Biochemist: The target is a lysozyme, and its partner is an 82-residue minibinder.

Target sequence: MKRQATRFVVVHCSATPASMDVDAETIRAWHKDKGWSDIGYHLVIKRDGTVQNGRDLMSVGAHVRGHNGDSVGVCLIGGVDDEFTPEDNFTEAQKNALRTVLAGLLARFPGSELRGHRDFPDVHKACPSFDVRAWYFNR

Starting binder sequence: MKKINMKGLSYEKALSYLSNFWGMGNPEDDEESEELAKELLEILTEIILVIEENGNPYLTFITKDGKTYTVKNMQEFIKIIQ

What does the site look like?

Structural biologist: It is mostly loops. On one side the target presents acidic E83 and aromatic F84, with M20 nearby. Elsewhere it offers W36, Y41 and H63, along with the basic K34, R65 and K125. All the structures and effects here come from computation, not experiment.

Biochemist: Let's call the best design so far the template. What's the verdict on K13H, in the binder's first helix?

Structural biologist: Detrimental, by prediction. K13 forms a salt bridge with the target's E83, and the mutant can't be placed reliably on the target. A shorter, mostly uncharged histidine probably can't maintain that pairing.

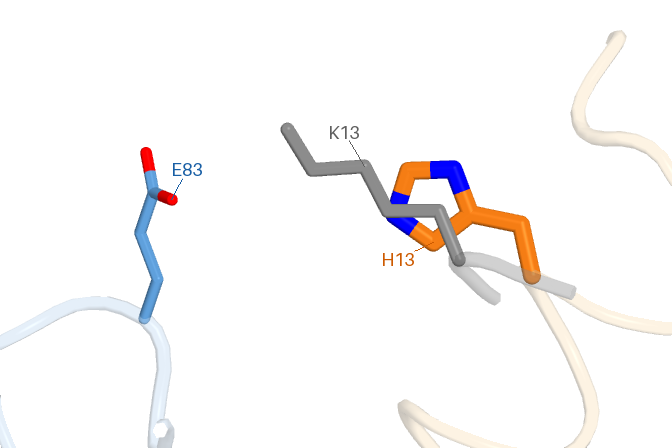
K13H near target E83, laid onto the template's pose, with the old side chain gray, the new one orange and the target blue. Dashes in these pictures mark polar contacts in a single prediction; the description keeps to bonds found in a majority of the models.

Biochemist: What does N20I, in the same helix, do to binding?

Structural biologist: It is predicted to weaken binding greatly. N20 lies against the target's F84 and hydrogen-bonds to its backbone. The mutant has no trustworthy pose, so what makes isoleucine so costly is unclear.

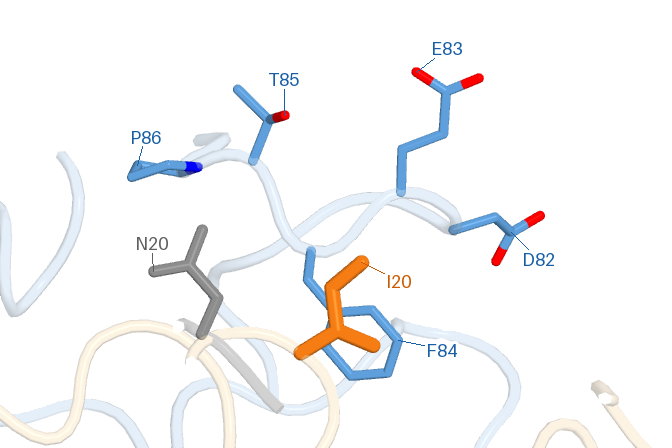
N20I laid onto the template's pose, beside target residues D82 through P86.

Biochemist: Up, down or flat: how does the loop replacement N54M affect binding?

Structural biologist: Down, in the model. N54 only grazes the target's S19, M20 and D21, yet with methionine the binder's placement becomes uncertain. Such faint contacts don't explain the loss, though asparagine may suit the loop's shape better.

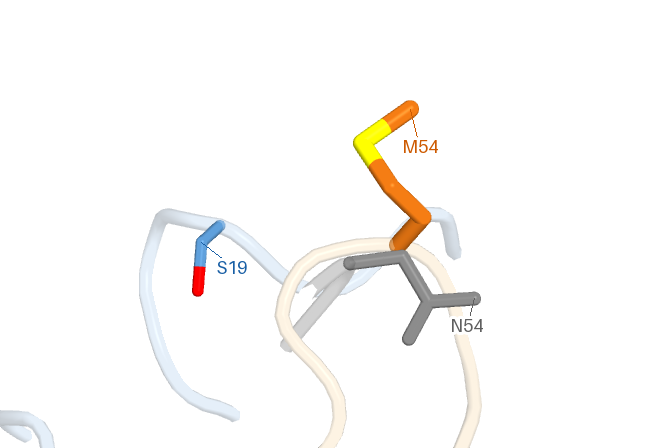
N54M laid onto the template's pose, near target S19.

Biochemist: Any binding benefit from M24L, in the loop after the first helix, together with P57R in the third strand?

Structural biologist: None. The pair is a large predicted liability. M24 rests against the target's T16 and F84, and P57 against its M20 and F84. No dependable complex emerges for the mutant. A branched leucine or a long, charged arginine could disturb that packing, but I can't separate their effects.

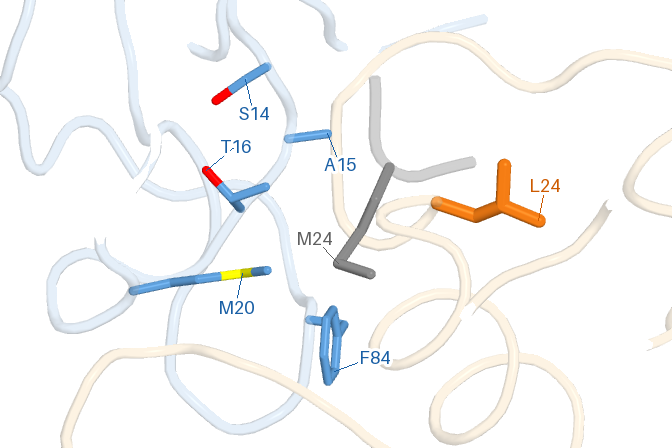
M24L laid onto the template's pose, with target T16, M20 and F84.

Biochemist: Is complex formation favoured or disfavoured by N20H?

Structural biologist: Neither; it is predicted to be about the same. Histidine still leans on the target's F84, while its hydrogen bond moves from that residue's backbone to the backbone of target A15. Binder E28 also gains contact with target V64. It looks like an even trade, and the starting design remains the template.

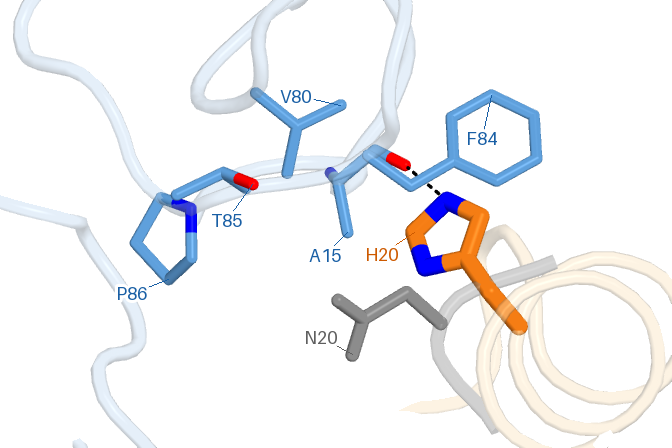
N20H with target A15, F84 and P86.

Biochemist: Compare Y17K, also in the first helix, with the template. Which binds more tightly?

Structural biologist: The mutant, by a wide predicted margin. Y17 hydrogen-bonds to the target's E83 and lies against E83 and F84. Lysine gives up that packing but forms a salt bridge with E83 and a hydrogen bond to its backbone. A positive charge seems to suit this acidic spot better than a ring. This mutant becomes the template.

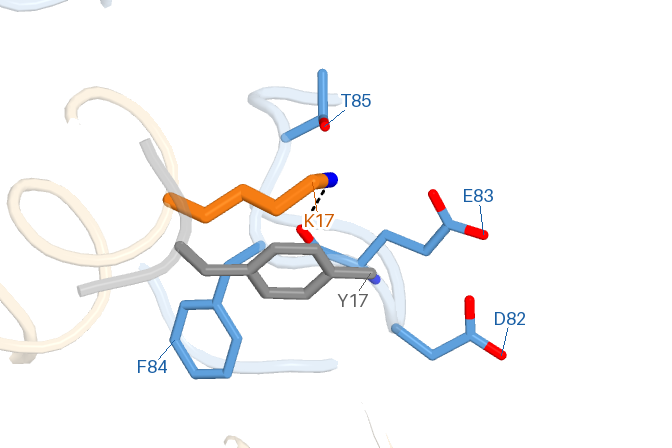
Y17K with target D82, E83, F84 and T85.

Biochemist: Verdict on D30E in the second helix, combined with I51V in the second strand?

Structural biologist: Beneficial, as modelled, and both carry forward. D30 has a salt bridge with the target's K125. The longer glutamate instead hydrogen-bonds to the backbone of target H124 and K125, resting against both. V51 keeps isoleucine's contacts with the target's D82 and F84 and adds its P17. Either replacement, or both, could account for the gain.

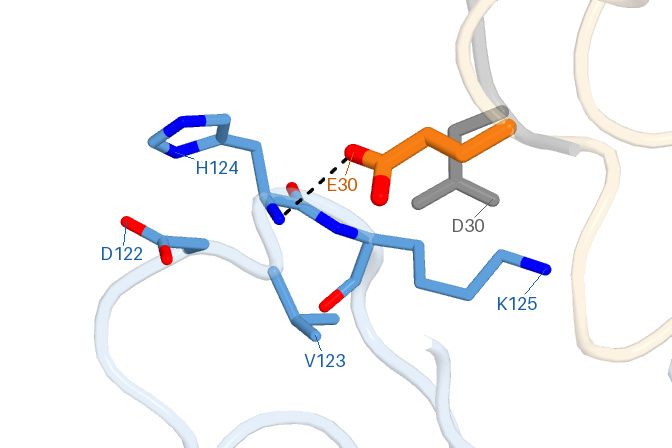
D30E with target D122, V123, H124 and K125.

Biochemist: What does K17W do to binding?

Structural biologist: It sharply weakens predicted binding. In the template, K17 holds the target's E83 by charge and hydrogen bonding, and also hydrogen-bonds to its T85. Tryptophan yields no reliable pose. As with tyrosine, a bulky neutral ring appears to be a poor substitute for the charge.

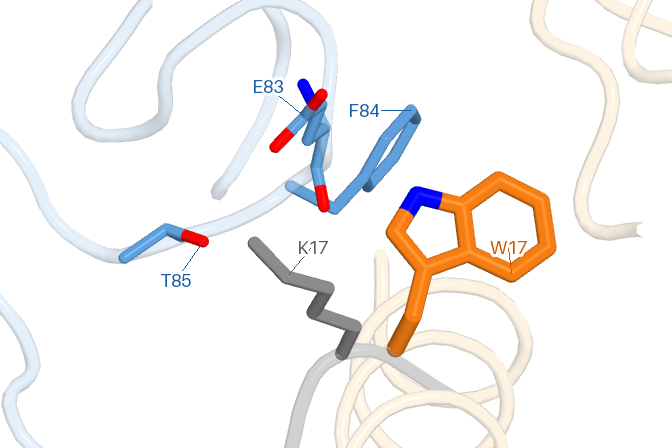
K17W with target E83, F84 and T85.

Biochemist: Up, down or flat for E30Y?

Structural biologist: Flat, by prediction. Tyrosine stays against the target's K125 but loses the contact with its H124 and the hydrogen bonds to their backbone. That suggests those bonds are dispensable. The template keeps E30.

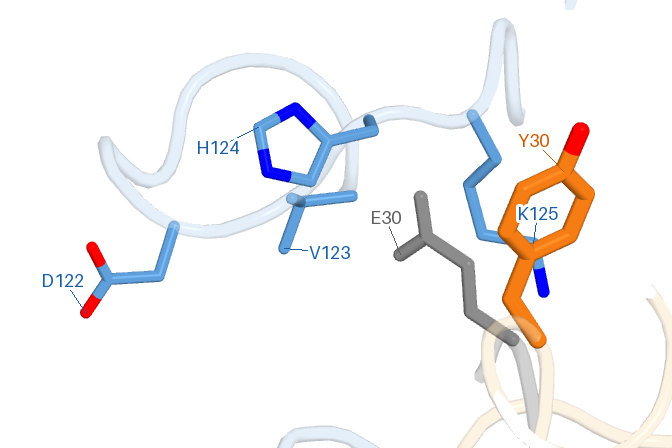
E30Y with target D122, V123, H124 and K125.

Biochemist: Any benefit from L49Y, in the second strand?

Structural biologist: None. It's a serious liability in the model. L49 sits against the target's F84. Tyrosine does too, and adds packing and a hydrogen bond to the backbone of target D82, while binder E31 gains a salt bridge with target R65. However, binder K2 loses its salt bridge and packing with target E83, and V51 leaves target P17. The larger ring may be displacing more useful contacts.

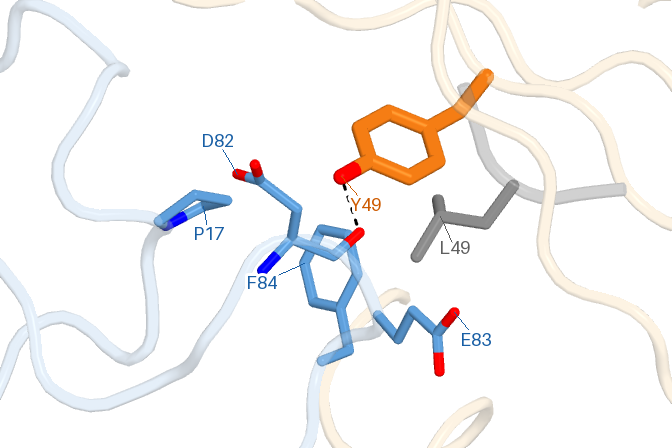
L49Y, with the template laid onto the mutant's pose, near target P17, D82, E83 and F84.

Biochemist: Is complex formation favoured or disfavoured by I4T, in the first strand?

Structural biologist: Favoured, the prediction says, so T4 joins the template. I4 presses against the target's E83, whereas threonine hardly reaches it, and binder Q75 loses contact with target D33. Lost contacts don't explain a gain, although a smaller polar group may be a better neighbour for a carboxylate.

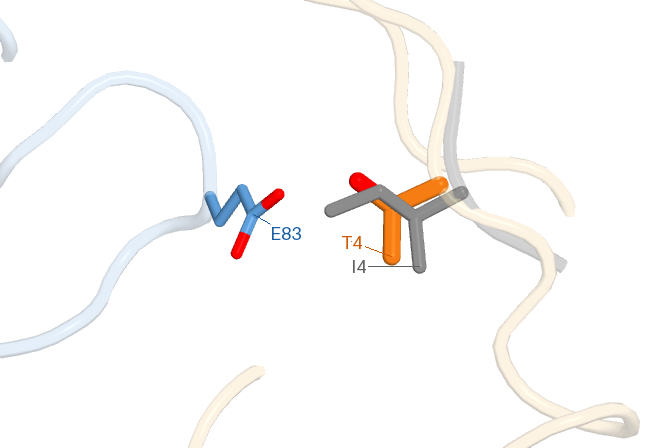
I4T beside target E83.

Biochemist: Which binds more tightly, the loop mutant L44S or the template?

Structural biologist: The mutant is expected to, by a lot, and it becomes the template. Neither leucine nor serine makes a lasting contact with the target. Elsewhere, binder P27, E28 and L49 gain packing against target H31, R65 and E83, respectively. The effect is presumably indirect, perhaps through how the binder's loop settles.

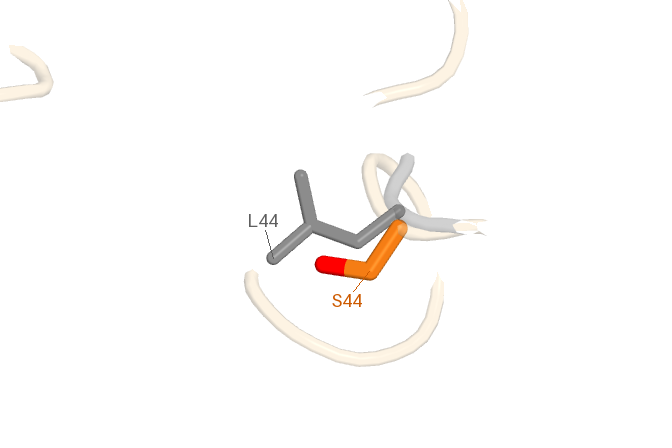
L44S, with no target residue close enough to be drawn.

Biochemist: What's the verdict on N20D?

Structural biologist: Detrimental, as computed. Aspartate loses the hydrogen bond to the target's F84 backbone and only brushes its F84 and P86. Binder K17 loses its salt bridge with target E83, P27 leaves target H31, and D29 switches its salt bridge from target K125 to K34. A negative charge near the target's acidic loop is a plausible cause.

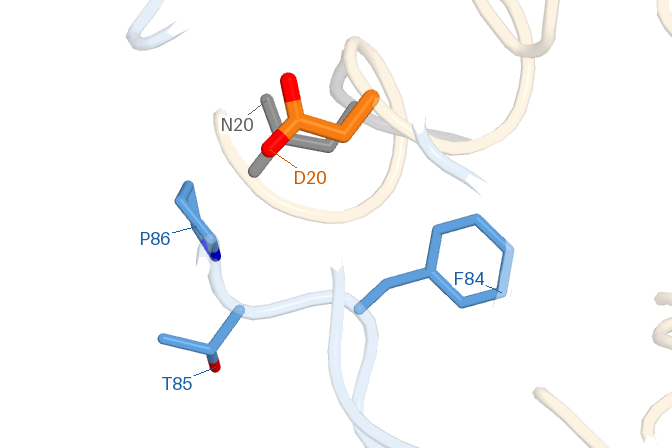
N20D with target F84, T85 and P86.

Biochemist: What does G25F, in the loop after the first helix, do to binding?

Structural biologist: Nothing notable; predicted binding holds steady. The glycine backbone hydrogen-bonds to the target's H31 and to the backbone of its S14, whereas phenylalanine rests on target W30. Neighbouring contacts shift too: target K125, for example, bonds to the binder's backbone at P27 instead of N26. Gains and losses seem to cancel, and G25 stays.

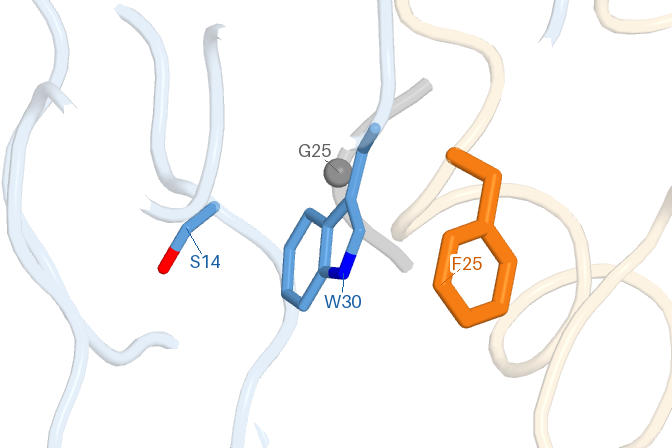
G25F with target S14 and W30.

Biochemist: Up, down or flat for N26I, next door?

Structural biologist: Flat in the model, so N26 stays. Isoleucine trades a hydrogen bond to the target's K34 for packing against it, and its backbone still bonds to target K125. Binder E32 gains a salt bridge with K34, while the E28 backbone loses its bond to target R65. Lysine has both a charged tip and a hydrocarbon stem, which may be why either partner serves.

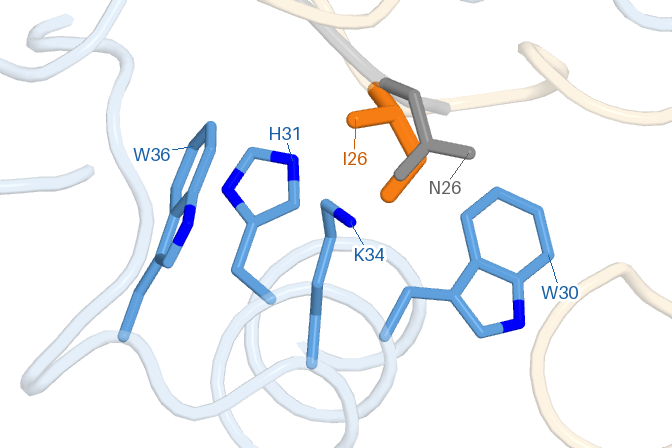
N26I with target W30, H31, K34 and W36.

Biochemist: Any benefit from M24L paired with P57W?

Structural biologist: None; it carries a heavy predicted cost. M24 now nestles among the target's T16, M20, W30 and F84, with P57 also against M20 and F84. The mutant's position can't be determined with confidence. Both double mutants at these positions contain M24L and enlarge residue 57, so either change could be responsible.

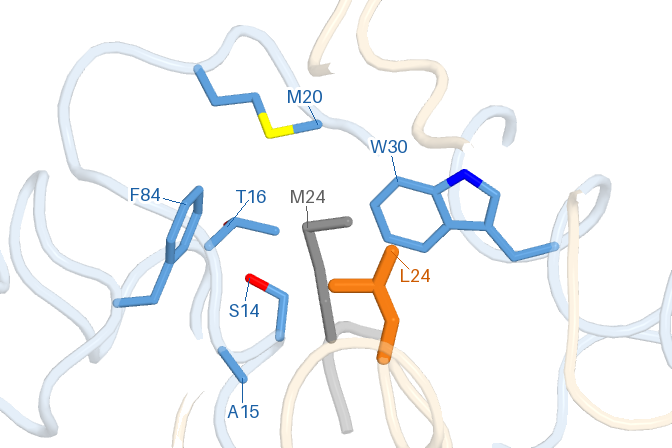
M24L with target T16, M20, W30 and F84.

Biochemist: Is complex formation favoured or disfavoured by the loop replacement E53K?

Structural biologist: Neither, by prediction. Glutamate and lysine both just skim the target's S19, so the charge probably has little to act on. The template is unchanged.

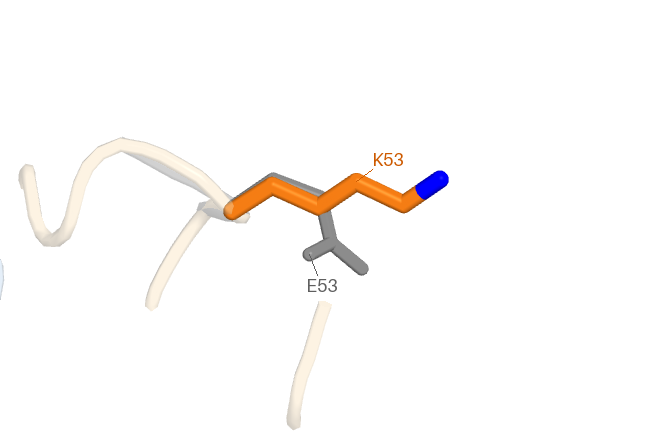
E53K, with no target residue near enough to be drawn.

Biochemist: Compare N20V with the template. Which binds more tightly?

Structural biologist: Neither; they look equivalent in the model, and N20 stays. Valine lies against the target's F84 and P86 without asparagine's hydrogen bond. Binder K17 loses its salt bridge with target E83, and L49 its contact there. The added packing may compensate, so neither the hydrogen bond nor that bridge looks indispensable. Isoleucine may simply be too large, although it appears on an earlier template.

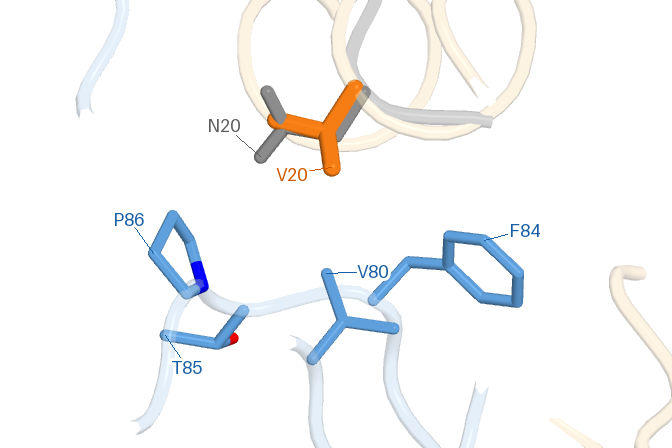
N20V with target V80, F84, T85 and P86.

Biochemist: Which design ranks best overall?

Structural biologist: The one carrying I4T, Y17K, D30E, L44S and I51V. It is predicted to bind far better than the start, and its interface is modelled with confidence.

Its sequence: MKKTNMKGLSYEKALSKLSNFWGMGNPEDEEESEELAKELLEISTEIILVVEENGNPYLTFITKDGKTYTVKNMQEFIKIIQ

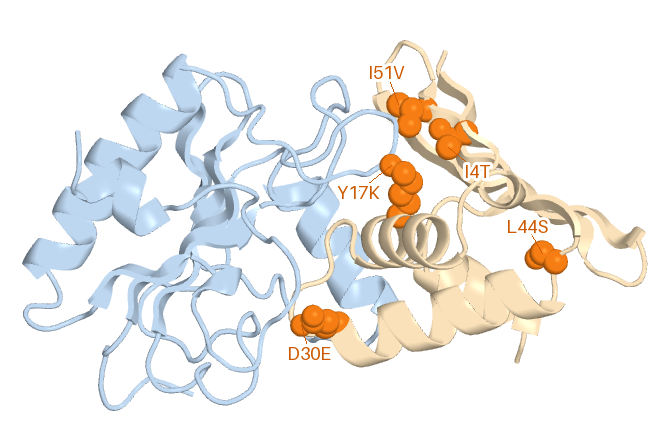
The whole final complex, with the target pale blue, the binder pale orange and side chains that differ from the start as orange spheres.

Biochemist: So what does this target want from a binder?

Structural biologist: The predictions favour positive charge beside the target's E83, supplied by binder K2 and K17. They also favour a close, largely nonpolar surround for target F84, built from binder F21, M24, L49, V51 and P57. At its edge, position 20 accepts asparagine, histidine or valine.

The binder's loop carries much of the rest. P27 sits among the target's H31, W36, Y41 and H63, E28 hydrogen-bonds along the target's backbone from H63 to R65, and D29 pairs with target K125, though no mutant tests those positions. Binder positions 25, 26, 30 and 53 tolerate quite different side chains, and small polar residues are preferred at 4 and 44.

The predictions argue against aromatic rings at binder positions 17 and 49, isoleucine or aspartate at 20, histidine at 13, methionine at 54, and leucine at 24 combined with a bulky residue at 57.